Engineer: The target is a putative bacterial acyl carrier protein: MELHERLEALFREVFDDERLVLTDETTARDISKWDSLAHINLMFSLEQAFGVRFKGNELADMKNIGELKAFLQAQQLR

The starting antibody Fv, with heavy (HC) and light (LC) chains each numbered sequentially, is: VH: QVQLVQSGAEVKKPGSSVKVSCKASGGSFNNLDHHWVRQAPGQGLEWIGRIFPLLGEANYNQKFKGRATITADKSTSTAYMELSSLRSEDTAVYYCARNGEGPSRAAEYWGQGTLVTVSS VL: QIQLTQSPSSLSASVGDRVTITCSASSSVGFFYWYQQKPGKAPKAWIYYTDNLQSGVPSRFSGSGSGTDYTLTISSLQPEDFATYYCQQDNSLPSTFGGGTKVEIK

Co-folded model of the target and the binder:
Amino acid sequence: MELHERLEALFREVFDDERLVLTDETTARDISKWDSLAHINLMFSLEQAFGVRFKGNELADMKNIGELKAFLQAQQLR
Amino acid sequence: QVQLVQSGAEVKKPGSSVKVSCKASGGSFNNLDHHWVRQAPGQGLEWIGRIFPLLGEANYNQKFKGRATITADKSTSTAYMELSSLRSEDTAVYYCARNGEGPSRAAEYWGQGTLVTVSS
Amino acid sequence: QIQLTQSPSSLSASVGDRVTITCSASSSVGFFYWYQQKPGKAPKAWIYYTDNLQSGVPSRFSGSGSGTDYTLTISSLQPEDFATYYCQQDNSLPSTFGGGTKVEIK
Repeated sequence: MELHERLEALFREVFDDERLVLTDETTARDISKWDSLAHINLMFSLEQAFGVRFKGNELADMKNIGELKAFLQAQQLR
Repeated sequence: QVQLVQSGAEVKKPGSSVKVSCKASGGSFNNLDHHWVRQAPGQGLEWIGRIFPLLGEANYNQKFKGRATITADKSTSTAYMELSSLRSEDTAVYYCARNGEGPSRAAEYWGQGTLVTVSS
Repeated sequence: QIQLTQSPSSLSASVGDRVTITCSASSSVGFFYWYQQKPGKAPKAWIYYTDNLQSGVPSRFSGSGSGTDYTLTISSLQPEDFATYYCQQDNSLPSTFGGGTKVEIK
């Protein structure tokens, strides 16, 4: 499964929205259910799925999905 | 309360296969890592592999090269590990474990273990 | 594959002693854990991310280290600390465990 499809599946689960569509330009503001609890759940799910660890506010500081994908691709993904 | 309950002990002949189940209850299943770890009698812990059930993605210790298959059934919250071409050195207690939901990415919840004995 | 070399393999100490267990990785790791296992039971997560105690773990336990060299310390050994302790890395696959350190109380 390609990275984009893996992210879409994970975001759909975390935000409980089977119709959610991601683009590289998608931001947190584009996803209305992205509150502070959902952010924490998303962060933990990403870490488990991809074998990464976000330091401090790294996830929150990413501007869009494109930056998230670049971060994940720089790691040695599972 | 998170609980992992494994299938019962098995006695197998060399060359056969075993499939151990691990039913999770009392917590999330889909978006948490599930691990299989074994321990031969008097020996240490050996990681077999993991699965992330939401994505159906599994990774394996190369030592088990094509003999181990880890799967998950999201509808029953049950993980499985199948080990084929069994040898006497596969005699061990097989544990399933799930990572914690919080900051501790450790395998926080463990099943009771399943003794698999391989003897002729 | 990253090998973890745990030392000592076993030790015997008195109640109140300071105990140090070491774990050396064959290459640098970033995700490092400790587990406690008592005879006949599944392992328990004990210390995560090098130095964070799992809930319910007594404050006499501490973890430290970075790169390749990690330690678990018990500042004042208690009878209930009799167990085998395993280090684990989950930085690169496959995840690996150290060989274990059996702690016995004299």

Analyst: All structures and binding effects here come from computation, not measurement.

Engineer: The first step changes HC D to L at position 33, HC E to D at 101 and LC D to E at 90. How does it fare?

Analyst: It scores below the start, which stays in place. In CDR-H1, HC L33 keeps the backbone hydrogen bond to target Q48 but gives up the salt bridge to R78. LC E90 still pairs with target R78 and adds a backbone hydrogen bond, while HC 101 only grazes target F44 either way. Hydrogen bonds from HC N30 to target E13 and HC G100 to target Q48 disappear. No single edit can be blamed.

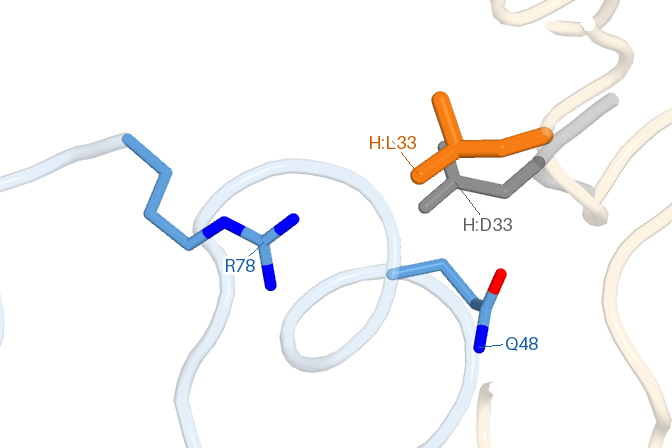
HC D to L at position 33, with the old side chain gray, the new one orange and target Q48 and R78 blue. Here and below, any dashes link polar atoms that lie close in one sampled model; the discussion ignores those that don't recur across predictions.

Engineer: What about HC L to Q at position 32, in CDR-H1?

Analyst: That scores level with the start and is not kept. Leucine only brushes target Q48, whereas glutamine's amide hydrogen-bonds to it. HC G100 loses its backbone bond to the same residue, so gain and loss may cancel.

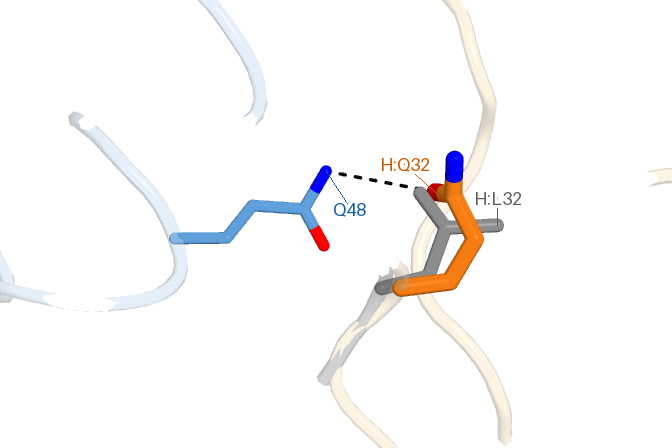
HC L to Q at position 32, beside target Q48.

Engineer: And HC L to D at position 32?

Analyst: It falls far below the start. The antibody can no longer be placed reliably on the target, so there are no new contacts to read. One possibility is that a negative charge is costly to shield from water beside target Q48.

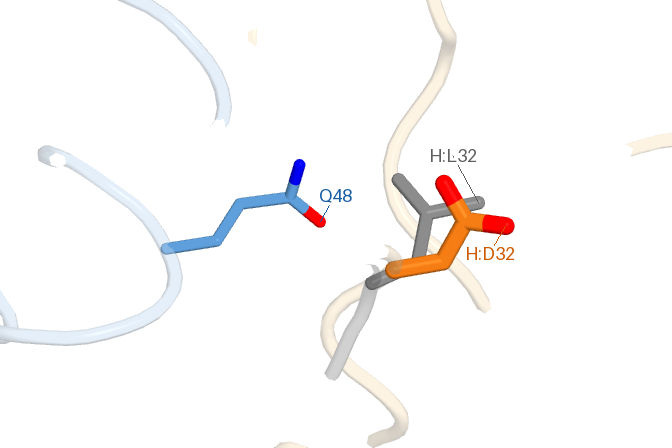
HC L to D at position 32, with target Q48.

Engineer: In CDR-L3, what does LC L to Y at position 93 do?

Analyst: The design scores about the same, so leucine stays. Both side chains rest against target R78. Tyrosine adds a hydrogen bond to it, with no evident benefit to predicted binding.

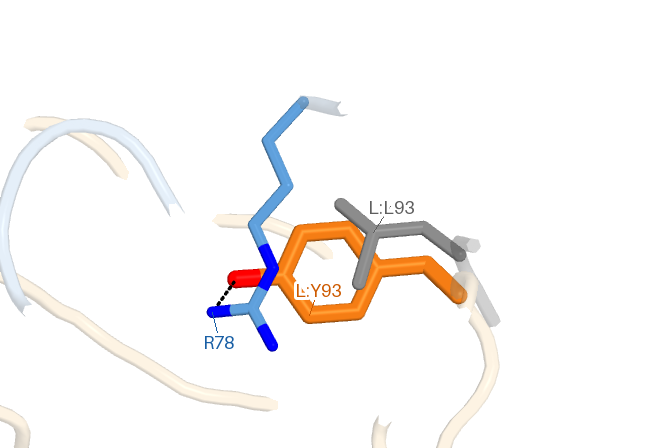
LC L to Y at position 93, near target R78.

Engineer: Next door, how about LC S to G at position 92?

Analyst: This scores above the start and becomes the best design so far. Neither residue touches the target consistently, although HC R50 now lies against target R78. Glycine allows more backbone shapes and may help the loop settle, but the contacts don't establish why it helps.

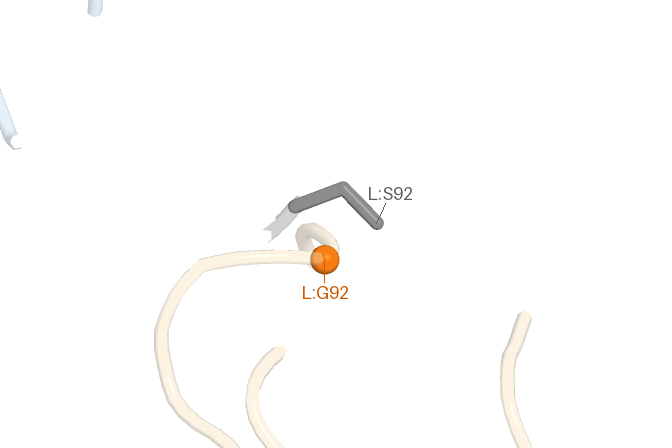
LC S to G at position 92, with no target residue near enough to draw.

Engineer: With that glycine carried forward, what happens to LC L to Y at position 93?

Analyst: Now it scores below the best design so far and is dropped. Here LC L93 has no lasting contact, and tyrosine leans on target G51. HC D33 and R50 lose their contacts with target R78, including the aspartate's salt bridge. Instead, HC D33 packs against target Q48, and HC R50 hydrogen-bonds to the target backbone at Q48 and A49. The edit's effect seems to depend on its neighbour.

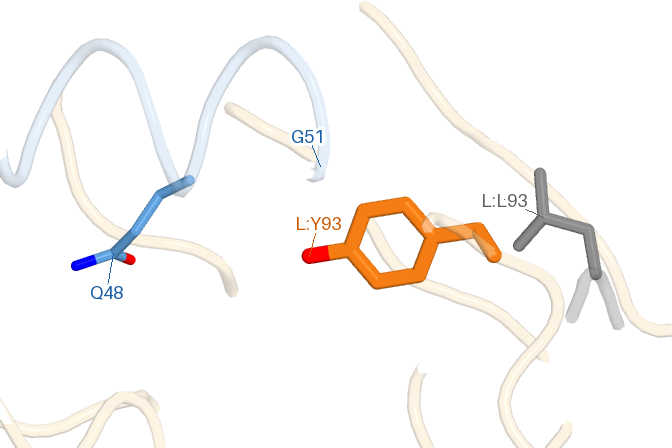
LC L to Y at position 93, with target Q48 and G51.

Engineer: What comes of HC L to N at position 32?

Analyst: It roughly ties with the best design so far and is not adopted. Leucine's packing against target Q48 gives way to a hydrogen bond, and, as with glutamine, HC G100 loses its own bond there. Other shifts, including a new salt bridge from HC R105 to target E47, bring no net gain.

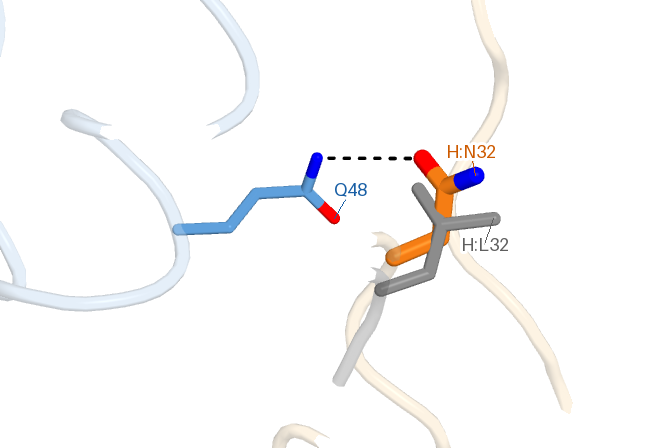
HC L to N at position 32, next to target Q48.

Engineer: Suppose we combine HC F to S at position 52, LC F to A at 31 and LC N to D at 91?

Analyst: That step scores far below the best design so far, with no dependable bound arrangement. Beforehand, HC F52 in CDR-H2 covers target L10, Q48 and A49, LC F31 in CDR-L1 rests on target R53, and LC N91 has no stable contact. Removing the aromatic rings plausibly strips away important packing, though the edits' effects can't be separated.

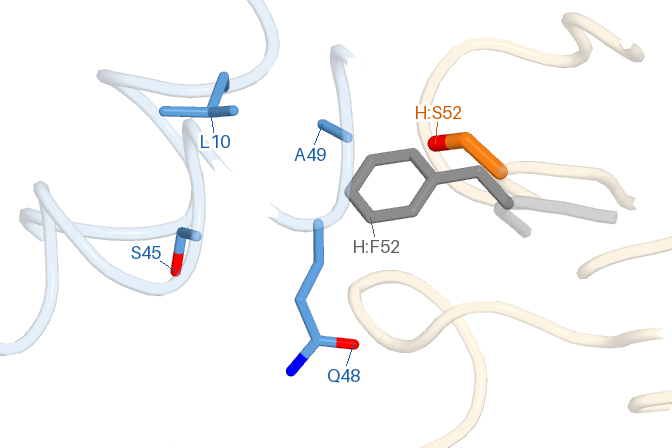
HC F to S at position 52, facing target L10, S45, Q48 and A49.

Engineer: How about HC D to E at position 33, HC R to W at 50 and LC Y to E at 49?

Analyst: Together they score below the best design so far. HC E33 preserves the bonds to target Q48 and R78. HC W50 packs against target R78 without arginine's like charge, and LC E49 in CDR-L2 swaps packing on target R53 for a salt bridge. Those changes look reasonable, so they explain little. HC R105 does leave target G51 for the positively charged R53, which may carry a cost.

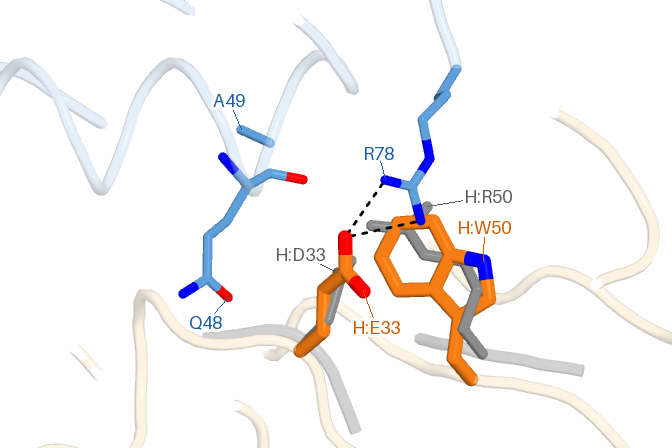
HC D to E at position 33 and R to W at 50, with target Q48, A49 and R78.

Engineer: In CDR-H2, what about HC L to A at position 54?

Analyst: It scores above the best design so far and is carried forward. Leucine touches target L10 and E13, while alanine keeps only E13. Neighbouring HC L55 now reaches target A9 and L10, and HC R50 hydrogen-bonds to the backbone of target Q48, though HC N31 loses its bond to target S45. The smaller side chain may let the loop sit better against the helix.

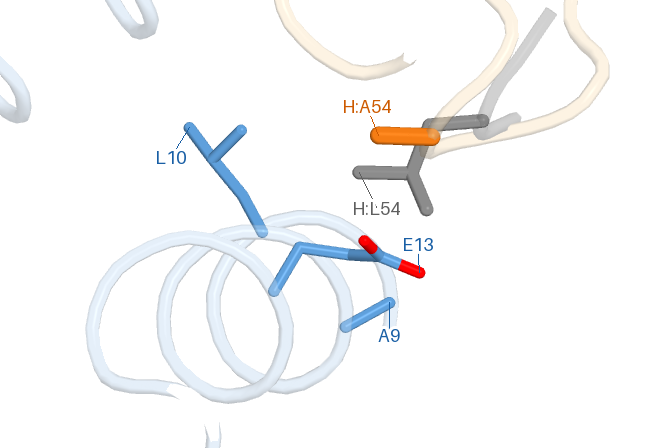
HC L to A at position 54, alongside target A9, L10 and E13.

Engineer: And HC F to N at position 52, by itself?

Analyst: The result is far below the best design so far. Phenylalanine spans target L10, S45, Q48 and A49, and with asparagine no reliable placement emerges. This isolated edit suggests that the patch needs a broad nonpolar surface, which also fits the earlier step containing serine.

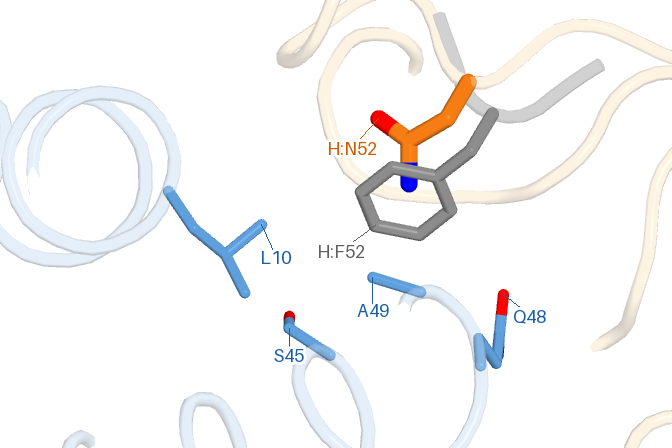
HC F to N at position 52, with target L10, S45, Q48 and A49.

Engineer: What follows from HC N to D at position 30, HC L to M at 32 and LC N to G at 91?

Analyst: They score far below the best design so far. HC N30 hydrogen-bonds to target E13, whereas aspartate puts a negative charge against that glutamate. HC 32 still only skims target Q48, and LC 91 loses a faint touch on target Q76. HC N99 also loses its hydrogen bond to target Q48. Repulsion is a likely contributor, but this step doesn't isolate it.

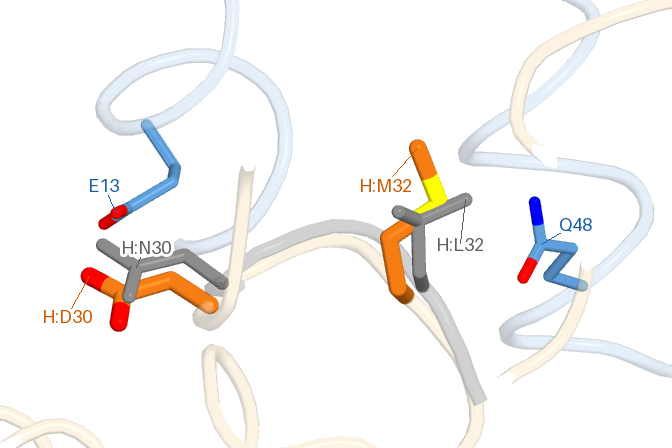
HC N to D at position 30 and L to M at 32, with target E13 and Q48.

Engineer: Within CDR-H1, what about HC N to I at position 31, L to N at 32 and D to L at 33?

Analyst: That combination scores above the best design so far, and all three edits are kept. HC I31 extends the packing from target S45 to N41. HC N32 hydrogen-bonds to and packs against target Q48, which leucine hardly reached. HC L33 retains its packing and backbone bond there, but the salt bridge to target R78 goes. HC R50 also parts from target R78 and the Q48 backbone. A closer fit and less repulsion may outweigh those losses, though no edit earns the credit alone.

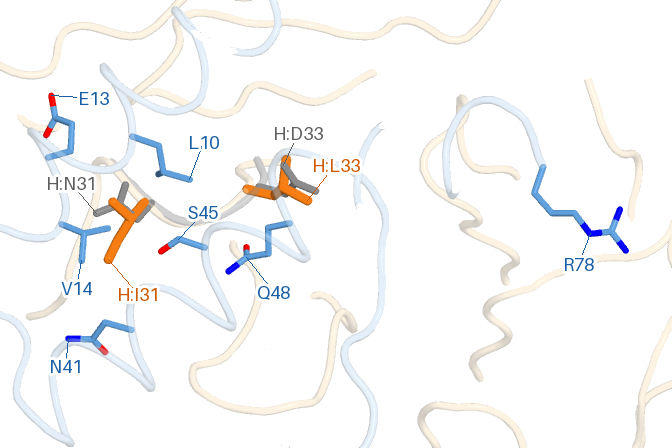
HC N to I at position 31 and D to L at 33, with target residues including N41, S45, Q48 and R78.

Engineer: How does it go with HC A to L at position 54, HC L to F at 55 and LC G to S at 92?

Analyst: It scores below the best design so far and is discarded. HC L54 adds target A9 and L10 to its E13 contact. HC F55 keeps target R6 but trades A9 for A49 and F50, and LC 92 still has no steady contact. HC K74 loses a salt bridge to target E13. Reversing two edits that each helped may explain the drop, so phenylalanine's own effect is unclear.

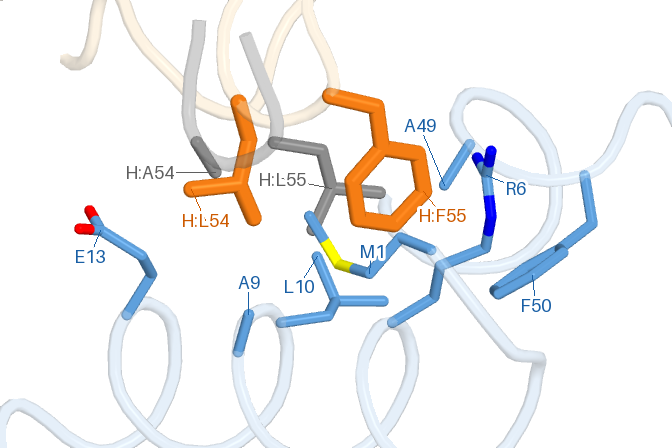
HC L to F at position 55 and A to L at 54, with target residues including R6, A9, L10, E13, A49 and F50.

Engineer: And HC E to M at position 57, in CDR-H2?

Analyst: Methionine scores far below the best design so far. It lies against target R6 as glutamate does, but cannot form the salt bridge. That points to charge pairing as the valuable part of this contact.

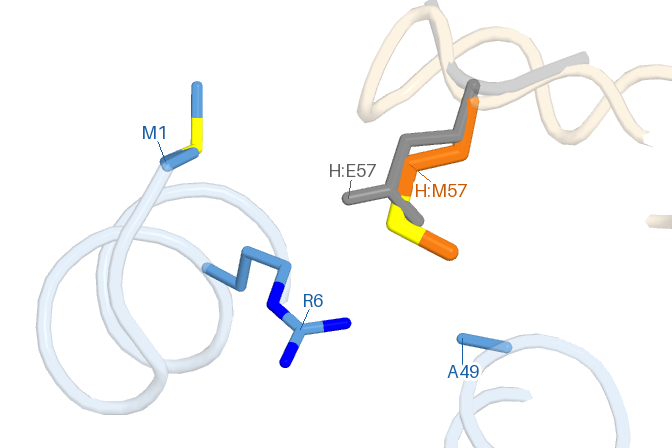
HC E to M at position 57, with target M1, R6 and A49.

Engineer: Which design comes out best overall?

Analyst: The one carrying LC G92 and HC I31, N32, L33 and A54. It scores far above the start, and its interface is predicted with confidence: VH: QVQLVQSGAEVKKPGSSVKVSCKASGGSFNINLHHWVRQAPGQGLEWIGRIFPALGEANYNQKFKGRATITADKSTSTAYMELSSLRSEDTAVYYCARNGEGPSRAAEYWGQGTLVTVSS VL: QIQLTQSPSSLSASVGDRVTITCSASSSVGFFYWYQQKPGKAPKAWIYYTDNLQSGVPSRFSGSGSGTDYTLTISSLQPEDFATYYCQQDNGLPSTFGGGTKVEIK

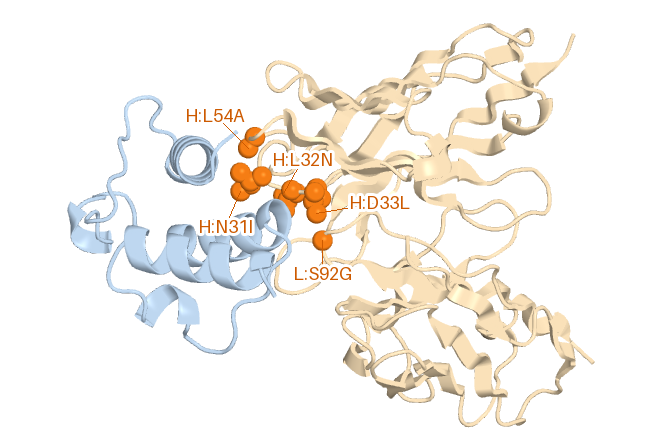
The final complex, with the target pale blue, the binder pale orange and side chains that differ from the start as orange spheres.

Engineer: So what does this target want from a binder?

Analyst: The predictions most clearly favor a large nonpolar ring at HC 52, over target L10, S45, Q48 and A49, and a negative charge at HC 57, opposite target R6. They also prefer small residues, alanine at HC 54 and glycine at LC 92.

Around target N41, S45 and Q48, they favor HC I31, N32 and L33 as a group, a neutral amide between nonpolar side chains, with HC N99 also bonding to target Q48. Target E13 takes a hydrogen bond from HC N30 and a positive partner in HC K74, while aromatic LC F31 and Y49 rest on target R53, though none of these is tested alone.

The predictions argue against small polar residues at HC 52, losing the charge at HC 57, and aspartate at HC 32 or, less certainly, HC 30. An added hydrogen bond or salt bridge does not by itself mean better predicted binding, since neighbouring contacts often shift with it.